# Editing an antibody Fv against a YppE family protein

The target is a YppE family protein from Bacillaceae, or possibly one domain of it: MHYPKKLLVDVEIAHKRFHLSKEEGVRGDFHSEVKPFADEVKLAADSWRALASQWIRENRPKNLHANQIETAADYLEVISVQAFFPETSKKRFLDQIQSVEFILNSMIIAVEKAKQ

The starting antibody Fv: VH: QVQLPESGPRLVKPSETLSLTCSVSGESIGSNIIEITWIRQHPGKGLEWIGNIYHFGLTNYSPSLKTRLTISIDTSKNQFYLRLNSATAADTAVYYCARSLLLTSPGGGTGLHLGVWGQGTTVTVSS VL: DIVMTQSPLSLPVTPGEPASISCRSSQSLLNLFGSSRLDWYLQKPGQSPQLLIYLVSSRASGVPDRFSGSGSGTYFTLKISRVEAEDVGVYYCMQDRLSPKTFGQGTKVEIK

Predicted starting complex, target first:
């Protein structure tokens, strides 16, 4: 299952869309843009949350905790919508993006390390 | 591998709509196919990105074509469509569809990259 | 739009010798995570483009190790350590940092 890598792609999609939203000053269309992306992200994030929480219980990685998974999943749902609005705070959005990216990469590293 | 089917006309009259289909065999949209991108190449010129569509329906369009361009998907048929309204001679080109691969570099970057390209189909817009 | 500028636009080469192609972007291609979003494509005569290098320096599947990429930010280089006859074609850099994605003009590599 490629959830962390797929979710990193979603983070990049959100970031690129945020730049476009700010540059054009135009809100995303709910039915053709916001909802399809947000629903996709929510499905992937919820699935990842369940699998990652189980994996952490079984493997007990030193530098990755269940509350970080919950934070990243919550931020993914928020950024997937907020990317389409020029009114979104740049600082808050980018801070959430960085936090999600860090946690997703931490998950990838932890899983790879456990295979060694 | 992405191939363009024979469904779109290869000769289009000015002001008419250019329509192309990209069919993907052997893989399901949403499982292994995340993004399809349309690229064109004018005679004797370089590559021009037209736009993309993600499996969940979000599109991005080249600003120069945005007002005339529709990219769409039919997940039940594993087909992707390009429609460019109000064609002109300037739209004469080879049109490619490309499927992205999800790739990670050894240094840790992850992303979608245009790893599988169709053979291309030539569309001529002529009065 | 991010403008991608390649140099040279035409590169005649002798087989067995090295070749170098540069690509400059009008803005930094570094994303928030420190990856430069720059890919290289090769279009051999009469063929569709093919992915050669992704994320600056990573070779796509089946690409020989005589191809290498380097650079960061706004300046990138593709090198072929020993050109072979099969390497002829047009090389394009492409950025995918911001929408719209944009290609360089292409560099035509041909045998002298």
């Amino acid at each position: 299952m490629h959830y962390p890598k797929k979710l990193l792609v979603d983070v990049e999609i959100a970031h690129k869309r945020f730049h476009l939203s700010k540059e054009e000053g135009v809100r995303g269309d709910f039915h053709s843009e916001v909802k399809p992306f947000a629903d996709e992200v929510k499905l992937a994030a919820d699935s990842w949350r369940a699998l990652a929480s189980q994996w952490i219980r079984e493997n007990r990685p030193k530098n990755l905790h269940a509350n970080q998974i919950e934070t990243a999943a919550d931020y993914l749902e928020v950024i997937s919508v907020q990317a389409f609005f020029p009114e979104t705070s740049k600082k808050r959005f980018l801070d959430q993006i960085q936090s999600v990216e860090f946690i997703l990469n931490s998950m990838i590293i932890a899983v790879e390390k456990a295979k060694q | 591998q992405v191939q363009l089917p024979e469904s779109g006309p290869r000769l289009v009259k000015p002001s008419e709509t250019l329509s192309l289909t990209c069919s993907v065999s052997g893989e399901s949209i949403g499982s292994n196919i995340i993004e399809i991108t349309w690229i064109r190449q004018h005679p004797g010129k370089g590559l021009e990105w037209i736009g993309n569509i993600y499996h969940f329906g979000l599109t991005n369009y080249s600003p120069s074509l945005k007002t005339r361009l529709t990219i769409s998907i039919d997940t039940s048929k594993n087909q992707f469509y390009l429609r460019l309204n109000s064609a002109t001679a300037a739209d004469t080109a080879v049109y490619y569809c490309a499927r992205s691969l999800l790739l990670t570099s050894p240094g840790g970057g992850t992303g979608l990259h245009l790893g599988v390209w169709g053979q291309g189909t030539t569309v001529t817009v002529s009065s | 739009d991010i403008v991608m500028t390649q140099s040279p636009l035409s590169l005649p080469v002798t087989p067995g010798e090295p070749a170098s192609i540069s690509c400059r972007s009008s803005q930094s291609l570094l994303n928030l995570f420190g990856s430069s979003r720059l890919d290289w494509y090769l279009q051999k005569p009469g063929q569709s483009p093919q992915l050669l290098i992704y994320l600056v320096s990573s070779r796509a599947s089946g690409v020989p190790d005589r191809f290498s990429g380097s650079g960061s930010g706004t300046y990138f280089t593709l090198k072929i350590s020993r050109v072979e006859a099969e390497d002829v074609g047009v090389y394009y850099c492409m950025q995918d940092r911001l929408s719209p994605k944009t290609f360089g003009q292409g560099t035509k590599v041909e045998i002298k």

HC and LC mark residues of the antibody's heavy and light chains, and residues without a prefix belong to the target. Numbering runs sequentially along each chain, not by an antibody scheme. All structures and binding effects here are computed, not measured.

The site is mostly helical. From CDR-H2, HC Tyr54 rests on Ile13, HC Phe56 on Pro36, Phe37 and Glu40, and HC Leu58 on Glu33 and Phe84. CDR-H3 covers Lys5 and Val9, while framework residue HC Lys66 forms a salt bridge with Glu24. CDR-L1 spans Val11, Glu12, His15, Ile97, Gln98 and Glu101, and CDR-L3 meets Lys16 and His19.

Each mutant is built on and compared with the reference, the best design so far, which is initially the starting Fv.

## LC Phe33→Tyr and LC Arg97→Lys

Together, LC Phe33→Tyr and LC Arg97→Lys leave the modelled interaction about as strong as before. LC Phe33 lies against Val11, Ile97 and Glu101. Tyrosine, with its added hydroxyl, hydrogen-bonds to the backbone of Glu101 and Phe102 and contacts Glu101 and Asn105, so polar gains may offset lost hydrophobic packing. LC residue 97 only grazes the target in either form. Neither edit is kept.

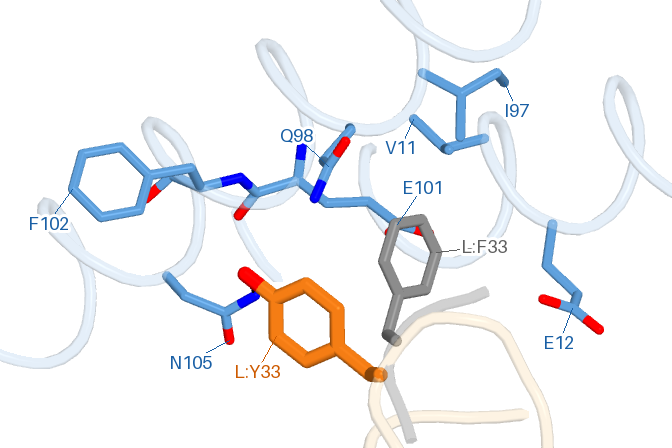
LC Phe33→Tyr near Val11, Ile97, Glu101, Phe102 and Asn105, with the old side chain gray, the new one orange and target residues blue. These views use one predicted model apiece and draw its polar contacts as dashes; the text goes by what most predictions agree on, which may be fewer bonds.

## LC Asp96→Lys

LC Asp96→Lys makes the modelled interaction far weaker. The aspartate holds Lys16 through a salt bridge and a backbone hydrogen bond, whereas the mutant cannot be placed reliably on the target. The likely cause is that reversing the charge turns attraction into repulsion. The aspartate stays.

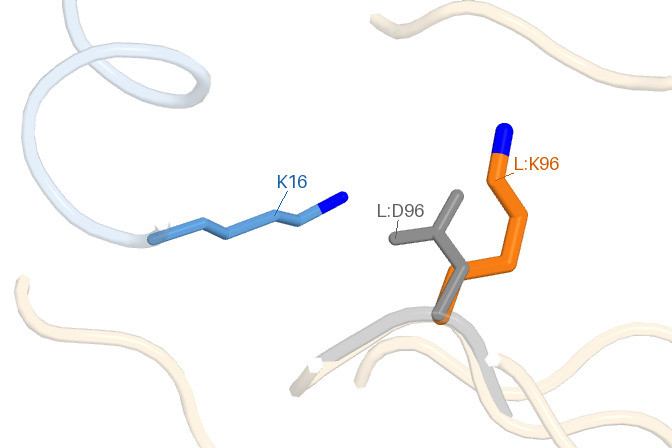
LC Asp96→Lys beside Lys16, with the mutant laid onto the reference pose.

## HC Tyr54→Leu

With HC Tyr54→Leu, the modelled interaction gets weaker. Leucine still touches Ile13, but elsewhere the salt bridge between HC Lys66 and Glu24 disappears. A branched aliphatic side chain may seat CDR-H2 less well than a flat ring does. The reference is unchanged.

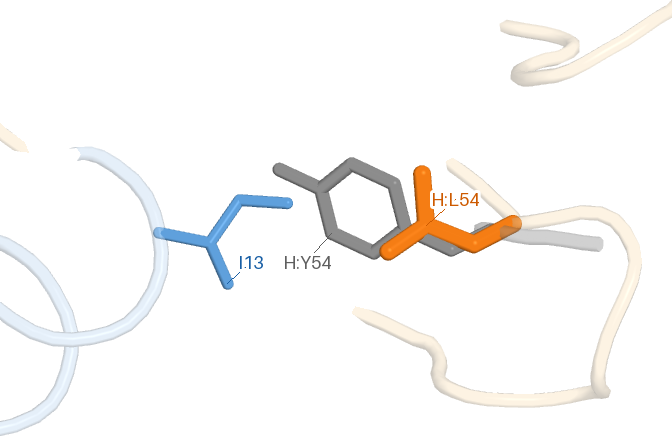
HC Tyr54→Leu next to Ile13.

## HC Leu58→Pro

HC Leu58→Pro gives a much weaker modelled interaction and is discarded. Leucine packs against Glu33 and Phe84, while proline finds no lasting contact and the antibody shifts. HC Phe56 loses Pro36, HC Lys66 loses Glu24, and LC Leu32 trades Ile97 for Leu94. Proline restricts the backbone and lacks an amide hydrogen, so it may distort CDR-H2 as well as remove a contact.

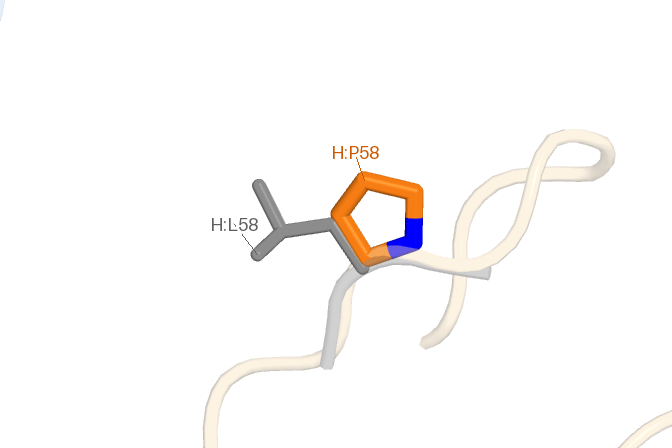
HC Leu58→Pro, with the reference antibody laid onto the mutant's pose.

## LC Leu32→Pro

After LC Leu32→Pro, the modelled interaction gets stronger. Leucine packs against His15, Ile97 and Gln98, and proline retains the packing on His15. Elsewhere, HC Thr110 gains contact with Leu8. The reduced local packing does not explain the improvement, though proline may hold CDR-L1 in a shape that suits the site. This mutant becomes the reference.

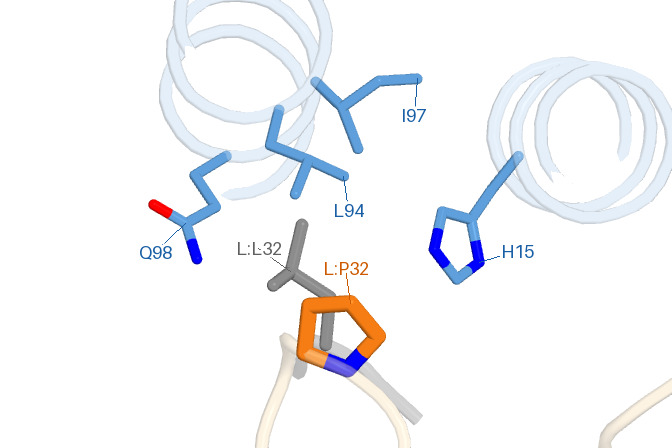
LC Leu32→Pro among His15, Leu94, Ile97 and Gln98.

## HC Leu102→Ile and LC Ser99→Val

Combining HC Leu102→Ile with LC Ser99→Val strengthens the modelled interaction. HC residue 102 moves from Lys5 to Val9, a natural hydrophobic partner for isoleucine. LC Val99 brushes Lys16, where serine has no consistent contact, and the hydrogen bond from LC Asn31 to Glu12, seen in the starting Fv, reappears. Better coverage of Val9 is a plausible cause, but the effects of the two edits cannot be separated. Both join LC Pro32 in the new reference.

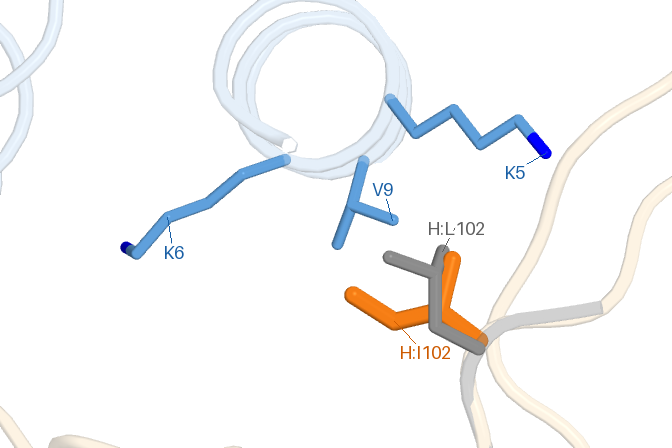
HC Leu102→Ile near Lys5, Lys6 and Val9.

## HC Tyr54→Ile

HC Tyr54→Ile weakens the modelled interaction, so tyrosine stays. Contact with Ile13 persists, but neighbouring HC His55 loses the hydrogen bond it makes to Glu40 in the reference. As with leucine, an aliphatic replacement preserves the local contact while a polar one fails elsewhere, suggesting that the ring helps position the loop.

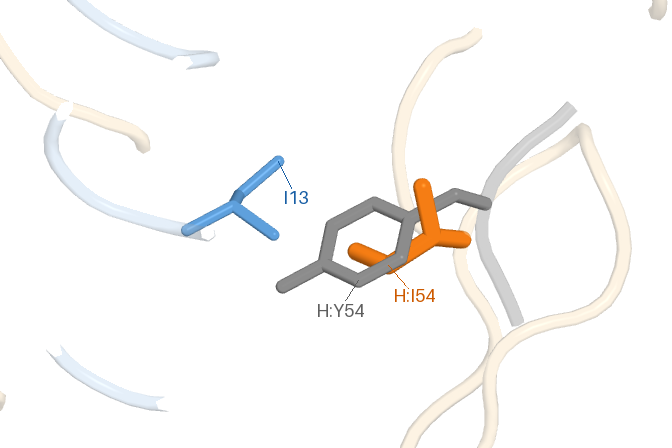
HC Tyr54→Ile next to Ile13.

## HC Phe56→Tyr and LC Arg97→Tyr

The mutant carrying HC Phe56→Tyr and LC Arg97→Tyr shows little change in the modelled interaction. HC Tyr56 keeps the ring's contacts with Pro36, Phe37 and Glu40. LC Tyr97 settles against His15, whereas arginine only skims Lys16.

Elsewhere, HC Thr110 gains packing on Lys5 and LC Pro32 on Gln98, but the hydrogen bonds from HC His55 to Glu40 and LC Asn31 to Glu12 are lost. LC Arg37 replaces LC Lys101 as the positive charge close to Lys16. Gains and losses appear to cancel, and the reference stands.

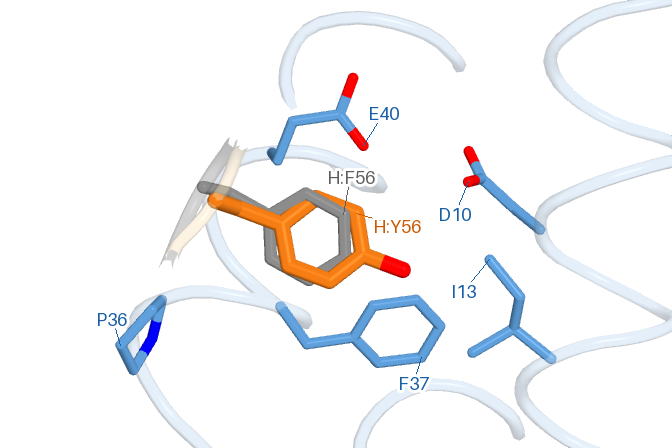
HC Phe56→Tyr with Ile13, Pro36, Phe37 and Glu40.

## HC Ile102→Val and LC Arg37→Asn

With HC Ile102→Val and LC Arg37→Asn, the modelled interaction holds about level. The smaller valine still reaches Val9. In the reference, LC Arg37 forms a salt bridge with Glu12, which the short, neutral asparagine scarcely reaches, and LC Asn31 also loses its bond there. New packing of HC Thr110 on Lys5 and LC Pro32 on Gln98 may compensate. Neither edit is carried forward.

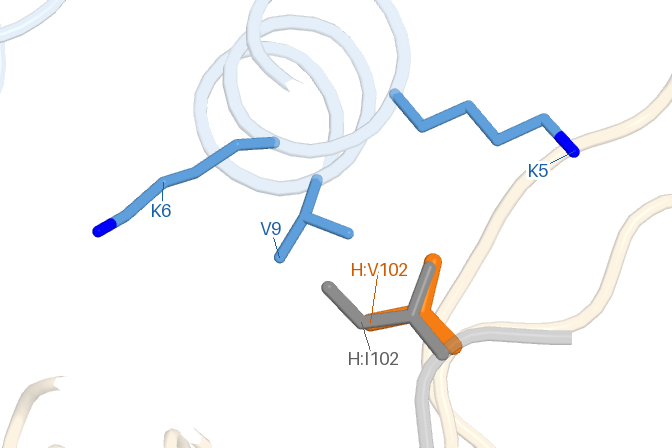
HC Ile102→Val near Lys5, Lys6 and Val9.

## LC Arg37→Lys

LC Arg37→Lys makes no appreciable difference to the modelled interaction. Lysine preserves the positive charge and the salt bridge with Glu12. LC Asn31 loses its hydrogen bond to that glutamate, while HC Thr110 picks up Lys5. The reference keeps arginine.

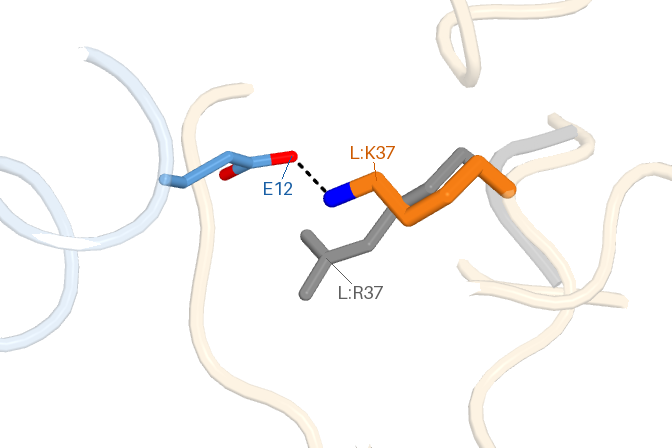
LC Arg37→Lys beside Glu12.

## HC Gly111→Phe and LC Phe33→Asn

Pairing HC Gly111→Phe with LC Phe33→Asn leaves the modelled interaction roughly unchanged. LC Asn33 gives up the ring's packing on Val11, Ile97, Gln98 and Glu101, and the hydrogen bonds of HC His55 and LC Asn31 to the target disappear. Meanwhile, HC Phe111 lies against Glu12, where glycine only grazes Val9, and HC Thr110 gains Lys5. The added ring may make up for the removed one, but neither edit is tested alone. Neither is kept.

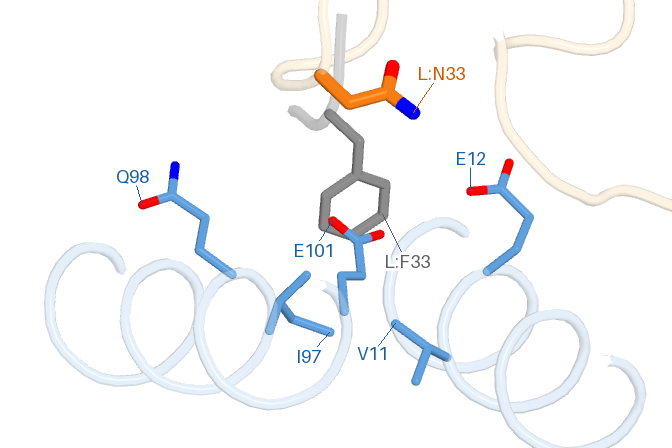
LC Phe33→Asn with Val11, Glu12, Ile97, Gln98 and Glu101.

## HC Ile102→Leu and HC Leu112→Phe

Under HC Ile102→Leu and HC Leu112→Phe, the modelled interaction becomes far weaker. Both positions still contact Val9, and HC Leu102 adds Lys5, so the contacts do not explain the loss. Phenylalanine may be too bulky at HC position 112, although restoring the original leucine at HC position 102 could contribute. Both edits are dropped.

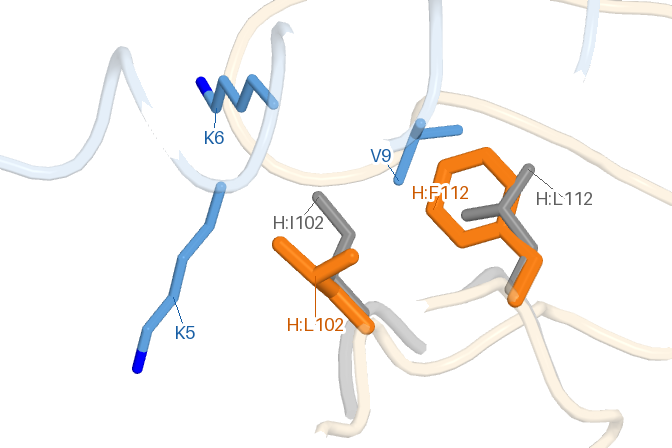
HC Ile102→Leu and HC Leu112→Phe near Lys5, Lys6 and Val9.

## HC Tyr54→Phe

HC Tyr54→Phe yields about the same modelled interaction, and the reference stays. Phenylalanine sits on Ile13 as tyrosine does. Set beside the leucine and isoleucine mutants, this suggests that the aromatic ring matters and the hydroxyl is dispensable.

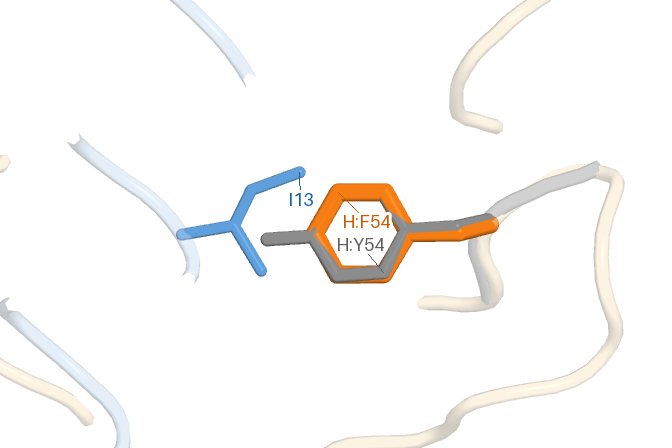
HC Tyr54→Phe next to Ile13.

## HC Gly111→Ile and HC Leu112→Ile

HC Gly111→Ile and HC Leu112→Ile together weaken the modelled interaction sharply and are not kept. HC Ile111 exchanges a glancing contact with Val9 for one with Glu12, and HC Ile112 remains on Val9. Elsewhere, HC His55 and LC Asn31 lose their hydrogen bonds to Glu40 and Glu12, and LC Phe33 leaves Val11. Adjacent β-branched residues may strain CDR-H3. Both mutants that replace HC Leu112 fare much worse, but each carries a second edit, so its role remains an inference.

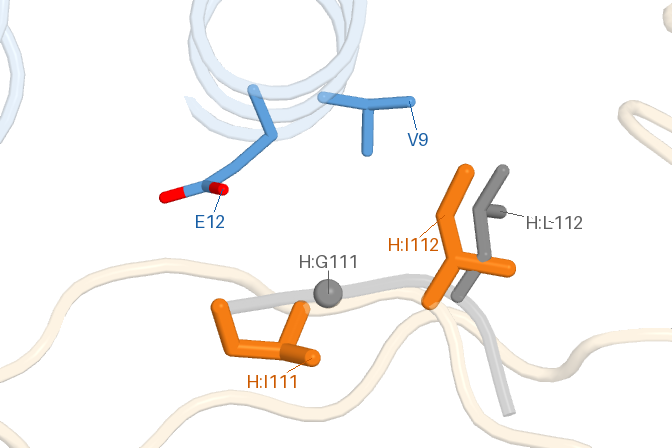
HC Gly111→Ile and HC Leu112→Ile near Val9 and Glu12.

## The resulting design

The best design overall carries LC Leu32→Pro, HC Leu102→Ile and LC Ser99→Val: VH: QVQLPESGPRLVKPSETLSLTCSVSGESIGSNIIEITWIRQHPGKGLEWIGNIYHFGLTNYSPSLKTRLTISIDTSKNQFYLRLNSATAADTAVYYCARSLILTSPGGGTGLHLGVWGQGTTVTVSS VL: DIVMTQSPLSLPVTPGEPASISCRSSQSLLNPFGSSRLDWYLQKPGQSPQLLIYLVSSRASGVPDRFSGSGSGTYFTLKISRVEAEDVGVYYCMQDRLVPKTFGQGTKVEIK

Its modelled interaction is stronger than that of the starting Fv, and its interface is predicted with confidence, including a backbone hydrogen bond between LC Pro32 and Gln98.

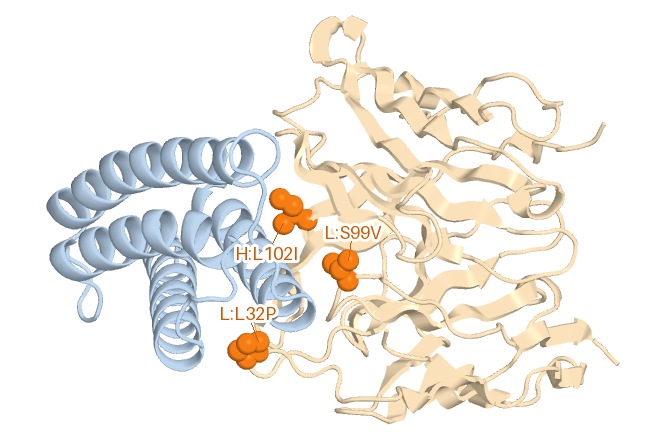
The whole final complex, with the target pale blue, the antibody pale orange and side chains that differ from the start as orange spheres.

## What this target wants from a binder

In the heavy chain, the predictions favor an aromatic ring at HC position 54 against Ile13 and leucine at HC position 58 against Glu33 and Phe84. Either phenylalanine or tyrosine at HC position 56 covers Pro36, Phe37 and Glu40. Val9 appears best served by HC Leu112 alongside isoleucine, or perhaps valine, at HC position 102.

In the light chain, they favor LC Asp96 opposite Lys16 and LC Pro32 beside His15. LC Val99 is supported only in combination with HC Ile102. LC positions 33, 37 and 97 seem more tolerant, though mostly on the evidence of paired edits.

The predictions argue against a positive charge at LC position 96, proline at HC position 58, aliphatic residues at HC position 54 and, less certainly, replacing HC Leu112.